User: How can a binder grip a largely helical surface where exposed nonpolar side chains lie beside charges of both signs? The target is the flagellar protein FliJ from Gammaproteobacteria.

Target sequence: MSNRNSSLDTLIELAREHRDGAAKVLGELRNSHQRSHQQLDSLEHYREEYRRQFEAAMANGISMAALQNYQRFMLSLDQAIEHQRQQVNRSEGRVEKGVTDWQRQQQRVNAYDVLATRRLEEERQASNRREQRQTDEFASRASAAMGGF

Starting minibinder: DSNADKFARFILSMSRSSAEQNPGHAEPIERLGREMKRRFREAAAGVDPEDEEAKERVIRESAREFFKELDELKERLQAAD

Here is the predicted structure of the unmutated complex.
Amino acid sequence: MSNRNSSLDTLIELAREHRDGAAKVLGELRNSHQRSHQQLDSLEHYREEYRRQFEAAMANGISMAALQNYQRFMLSLDQAIEHQRQQVNRSEGRVEKGVTDWQRQQQRVNAYDVLATRRLEEERQASNRREQRQTDEFASRASAAMGGF
Amino acid sequence: DSNADKFARFILSMSRSSAEQNPGHAEPIERLGREMKRRFREAAAGVDPEDEEAKERVIRESAREFFKELDELKERLQAAD
Repeated sequence: MSNRNSSLDTLIELAREHRDGAAKVLGELRNSHQRSHQQLDSLEHYREEYRRQFEAAMANGISMAALQNYQRFMLSLDQAIEHQRQQVNRSEGRVEKGVTDWQRQQQRVNAYDVLATRRLEEERQASNRREQRQTDEFASRASAAMGGF
Repeated sequence: DSNADKFARFILSMSRSSAEQNPGHAEPIERLGREMKRRFREAAAGVDPEDEEAKERVIRESAREFFKELDELKERLQAAD
């Protein structure tokens, strides 16, 4: 039922499962990176809109309360933008590590493919040698029977 | 405190807070704040003190210039990193 090729097939299947898992993780990391970039873009756009609106509001006069609110809000917004920039940078690093991990798993799959190819060729050669010995033994027996002399 | 005085303090306060958020680049940001305050004071001094619309226009124009210069400076400093 099971034979030596069954064990190698199991190892190849496991390596492919690990490679496919790494590919799925990499896809998730890329999606997370894209979402982080979209959030940063939204924050930066909102910051510019808020600045323009505040400039327009100052055309009607300046109050100290309005200036203090603007400074307080802009400081909070700039902190959120900086935190989001760090999140984007971290997500980019995770994508880079995910690429490296996927590449390593693909190399393992490639290595098992080489071993499978070598084993198939070795089995072909061993089969050819067995067939040649059977042919030689038949010829040797036939020759000995005739030569019994 | 006049609106001009309030705005001059705002320029310096905003610049100092921005410098604190960018510690590797604090000096050029604070230097920008001092220069933008100086430019504002010169522009405000050239306006008729009884022309309230002109005084508010100077503040509005100075604010637009200050926000633009501050954003551009921070972009240049980040690109140099």

Reply: It has to cover the nonpolar groups while leaving the charges paired or in water. The structures and binding outcomes here are all predictions, with no affinity measurements behind them. Each step modifies the reference, meaning the best design so far, and is compared with it.

User: What does Q78R do, in binder helix 3?

Reply: Q78 grazes target R85. The substitution is predicted to be beneficial and becomes the reference. Arginine rests against R85, so added packing may outweigh the like charges.

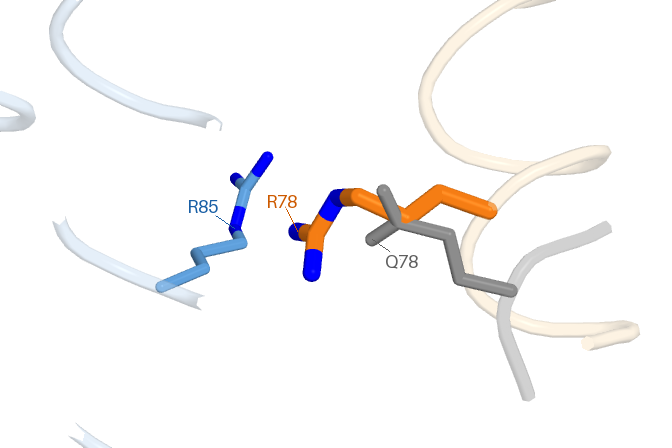
Q78R beside target R85, with the old side chain gray, the new one orange and target residues blue. Each close-up shows one of several predicted models, with close polar atoms joined by dashes; the description keeps to bonds found in a majority of the models.

User: And I59A, in the same helix?

Reply: I59 lies against target I62. Alanine is predicted to be very damaging. It holds no steady contact and the binder shifts, probably because a methyl group cannot fill the space.

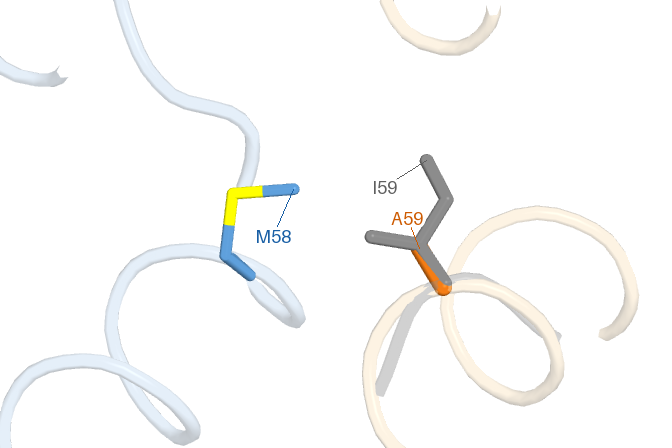
I59A near target M58, with the old binder overlaid on the new pose.

User: What about S13Q/Q21D/D71L?

Reply: In helix 1, S13 hydrogen-bonds to target Q71 and Q21 to target L75's backbone; binder D71 pairs with target R47 and R51. The set is predicted to diminish binding sharply. No reliable pose emerges; losing the salt bridges may contribute.

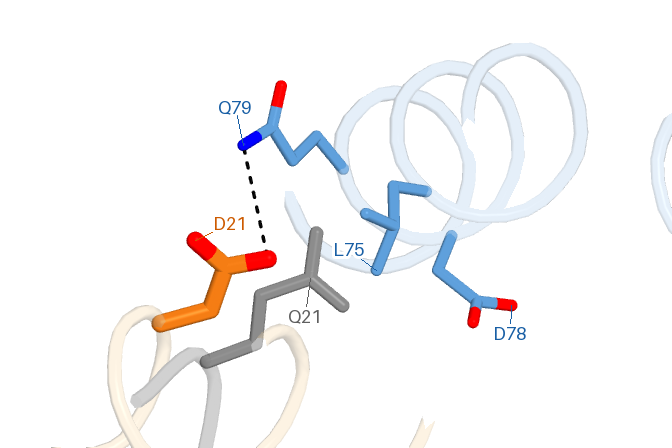
Q21D with target L75, D78 and Q79.

User: How does F10E/Q21L fare?

Reply: F10, in helix 1, touches target L67 and Q71, while Q21 bonds to target L75. This pair is predicted to be strongly deleterious. The binder's placement becomes uncertain, plausibly because a charge replaces a nonpolar ring and leucine's side chain cannot hydrogen-bond.

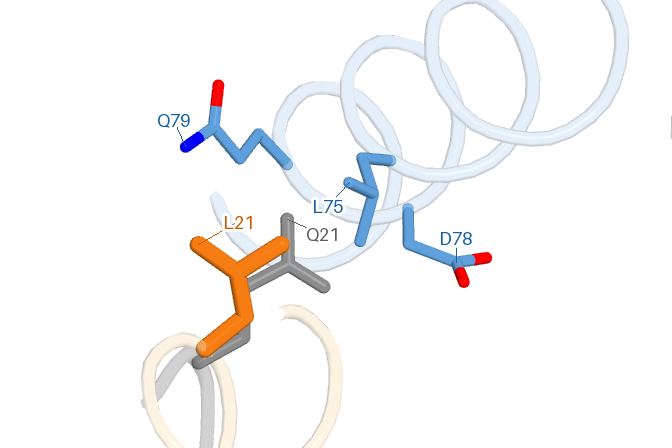
Q21L overlaid on the earlier pose, near target L75, D78 and Q79.

User: And K6Q/S18L/D71Q?

Reply: K6 contacts target M64, S18 brushes target L75, and D71 pairs with the two target arginines. Predicted binding falls steeply. There is no dependable pose to interpret, though D71's charge is again removed.

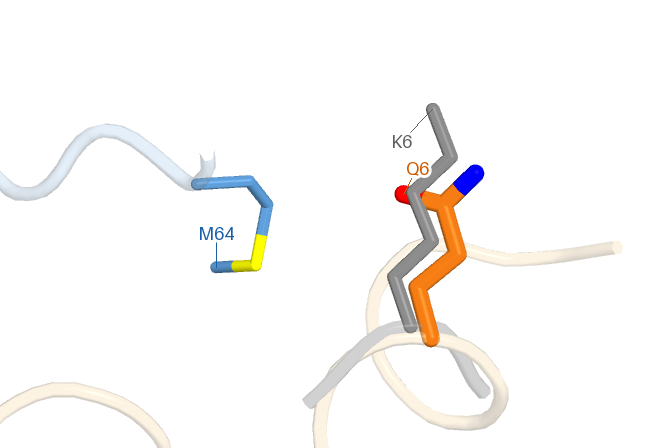
K6Q overlaid on the earlier pose, beside target M64.

User: What happens with F7I/Q21H/R78K?

Reply: F7, Q21 and R78 meet target L67, L75 and R85, respectively. The combination is predicted to be neutral, so the reference still carries only Q78R. In a shifted pose, I7 reaches target M58 and K78 pairs with target E82, perhaps offsetting the backbone bond that H21 lacks.

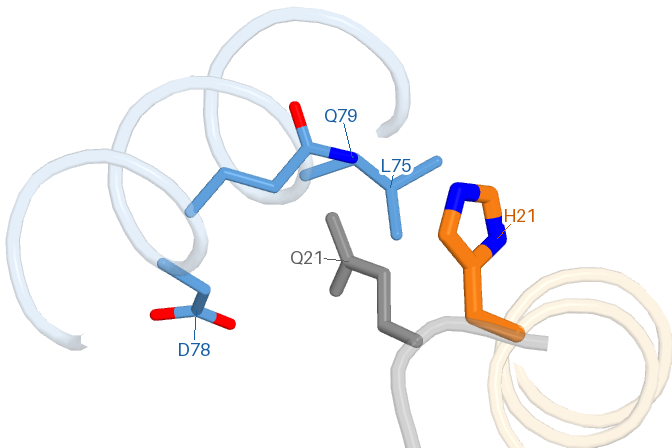
Q21H with target L75, D78 and Q79.

User: What about D1M/F7I/M14Y?

Reply: D1, in a loop, has no steady partner; F7 touches target L67, and M14 target Y70 and Q71. Together these are predicted to boost binding, and all three carry forward. The pose shifts, with M1 skimming target M64 and I7 meeting M58. Y14 lies against target Q71, M74 and L75 and hydrogen-bonds to D78. Its ring and hydroxyl seem suited to this mixed surface, although its contribution is not isolated.

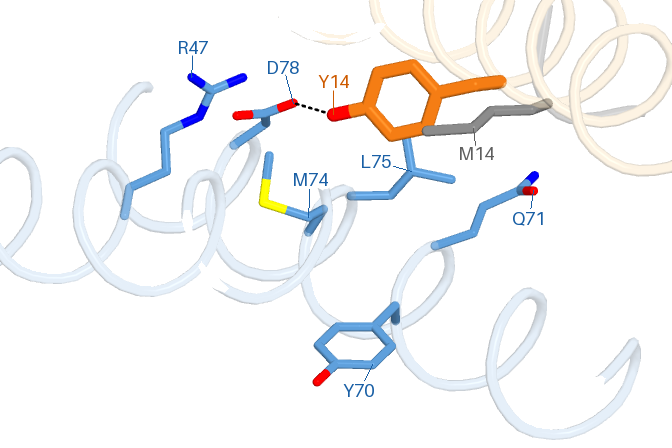
M14Y among target R47, Y70, Q71, M74, L75 and D78.

User: And N3E/F67W/R78E?

Reply: N3 lightly touches target M58, G61 and I62; F67, in helix 3, covers target R51, F54, E55 and M74; R78 meets target R85. This step is predicted to be highly damaging. No trustworthy pose results, so crowding by tryptophan and repulsion of the added acids remain guesses.

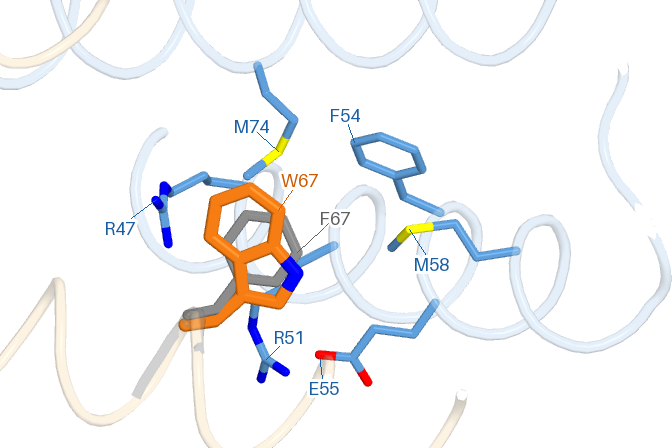
F67W overlaid on the earlier pose, among target R47, R51, F54, E55, M58 and M74.

User: How about N3L/Y14M/S17I?

Reply: N3 skims the target's loop, Y14 bonds to target D78, and S17 touches target L75. The trio is predicted to diminish binding greatly, leaving the pose unresolved. Losing tyrosine may matter, but earlier references accommodate methionine, so the other substitutions probably contribute.

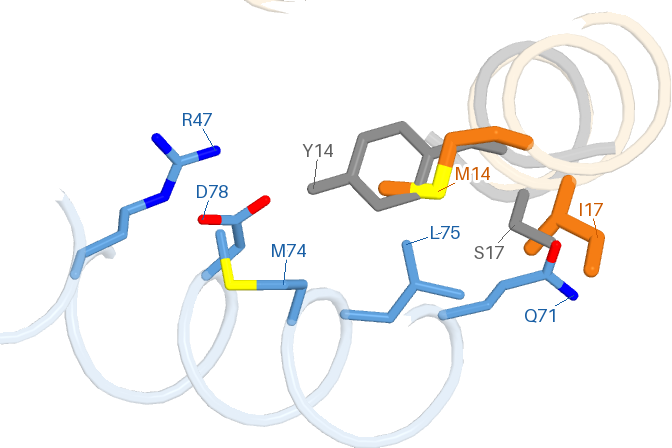
Y14M/S17I with target R47, Q71, M74, L75 and D78.

User: What does F67Y do alone?

Reply: F67 sits against target R51, F54, E55 and M74. Adding the hydroxyl is predicted to be severely deleterious. Tyrosine keeps only R51, and binder A63 loses target M58. The site likely lacks room or a partner for that polar group.

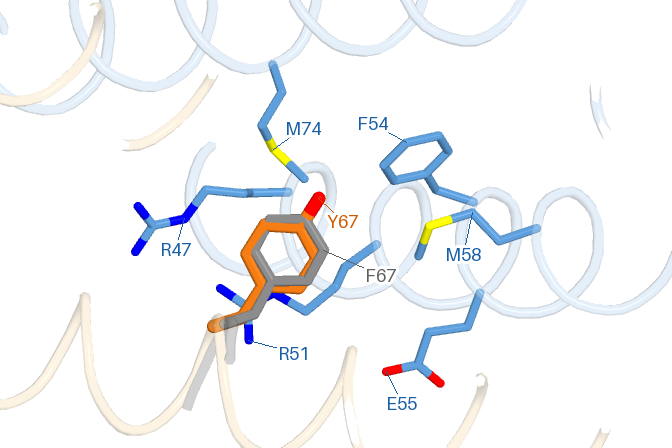
F67Y among target R47, R51, F54, E55, M58 and M74.

User: And I7L/E56R?

Reply: I7 contacts target M58, and E56, in helix 3, target A59. The pair is predicted to be advantageous and joins the reference. Both keep their partners, while F10 gains packing against target M74 and Y14 bonds to its backbone, though some other contacts disappear. Subtle repacking may explain the gain, but neither substitution can take sole credit.

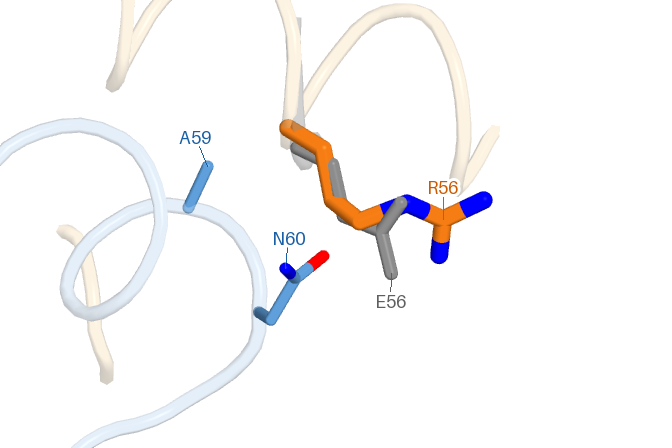
E56R beside target A59 and N60.

User: What about K74N?

Reply: K74, in helix 3, forms a salt bridge with target D78. Asparagine is predicted to be tolerated, leaving the reference unchanged. That bridge disappears, as does one between binder R78 and target E82, suggesting that these pairs add little.

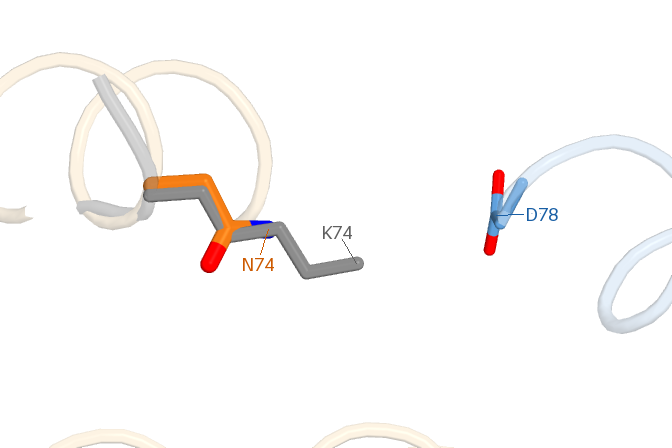
K74N beside target D78.

User: How does F10I/R56Y/A63N fare?

Reply: F10 spans target F54, L67, Q71 and M74; R56 touches target A59; A63 grazes target F54 and E55. The substitutions are predicted to be very damaging. No pose is dependable, but losing the broad ring is a plausible cause.

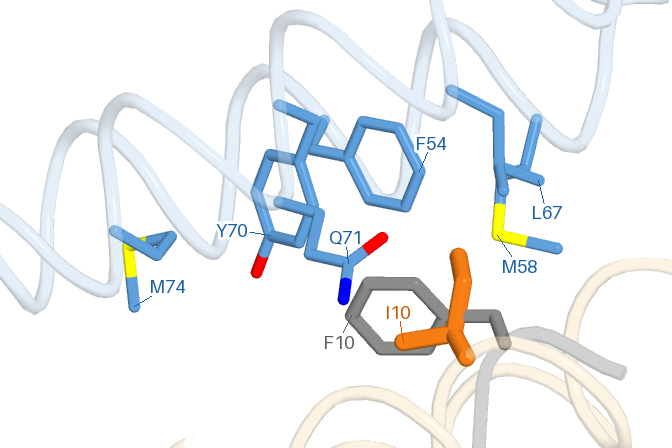
F10I among target F54, M58, L67, Y70, Q71 and M74.

User: And R9L/S17G, in helix 1?

Reply: R9 brushes target M64, and S17 rests on target L75. The effect is predicted to be neutral, and the reference stays. L9 settles against M64, while G17 nearly loses L75 and binder Q21 picks it up, possibly compensating.

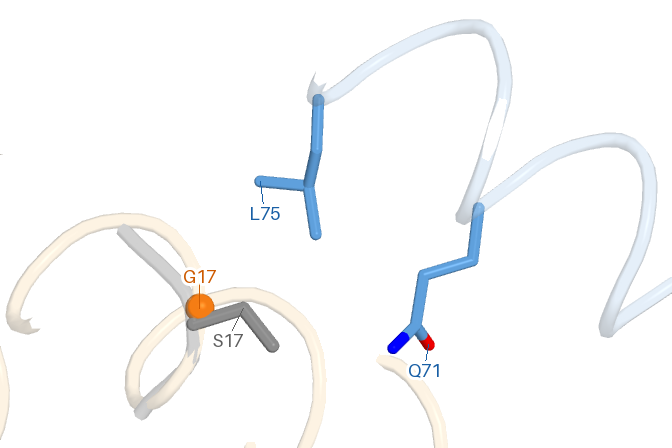
S17G with target Q71 and L75.

User: What happens with R60I/F67A?

Reply: R60 lies along target E55 and A56, and F67 against target R51, F54 and M74. This pair is predicted to diminish binding. I60 touches target A59 instead, and A67 retains only target R51, so lost aromatic packing is a likely factor.

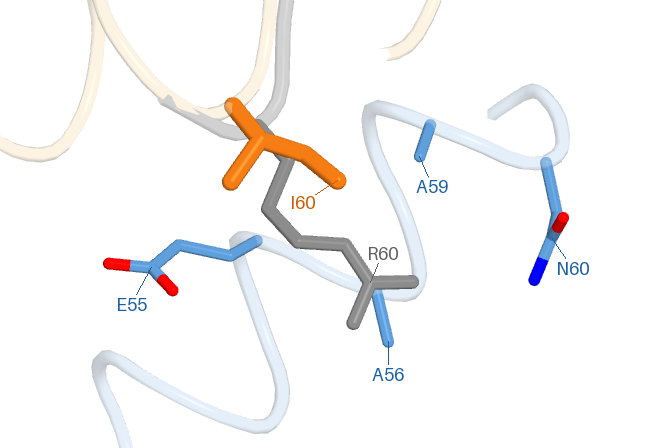
R60I with target E55, A56, A59 and N60.

User: And S17G/R56K?

Reply: S17 contacts target L75, and R56 target A59. The pair is predicted to be tolerated, without displacing the reference. Lysine preserves the charge and contact, and binder Q21 again meets L75, which may explain the even result.

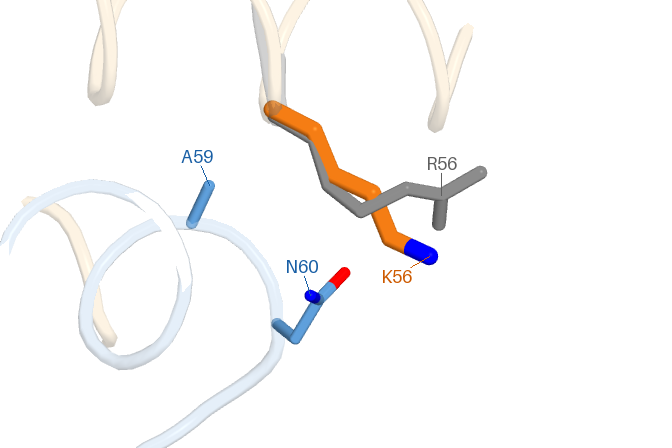
R56K beside target A59 and N60.

User: Which design is best overall?

Reply: The one carrying D1M/F7L/M14Y/E56R/Q78R, which is predicted to bind far better than the start.

Its sequence: MSNADKLARFILSYSRSSAEQNPGHAEPIERLGREMKRRFREAAAGVDPEDEEAKRRVIRESAREFFKELDELKERLRAAD

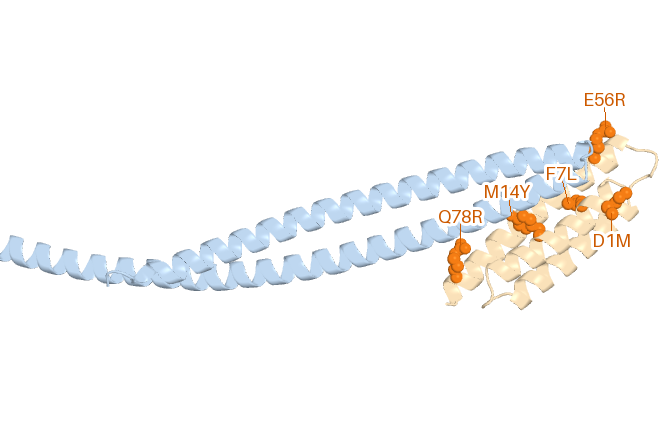
The whole final complex, with FliJ pale blue, the binder pale orange and side chains that differ from the start as orange spheres.

User: What does this target want from a binder?

Reply: The predictions favor phenylalanines at binder positions 10 and 67, against target F54 and M74, with aliphatic L7 and I59 around target M58. They favor tyrosine at 14, covering target L75 and bonding to target D78. Around this core, the preferred design keeps hydrogen bonds from K6, S13 and Q21, an acid at 71 facing target R47 and R51, and arginine at 78. Binder positions 9, 17 and 74 appear more permissive, and 56 accepts arginine or lysine.

The clearest things to avoid are shrinking I59 to alanine and adding a hydroxyl to F67. Replacing F10 or neutralizing D71 also looks unfavorable, though that evidence comes only from combined substitutions.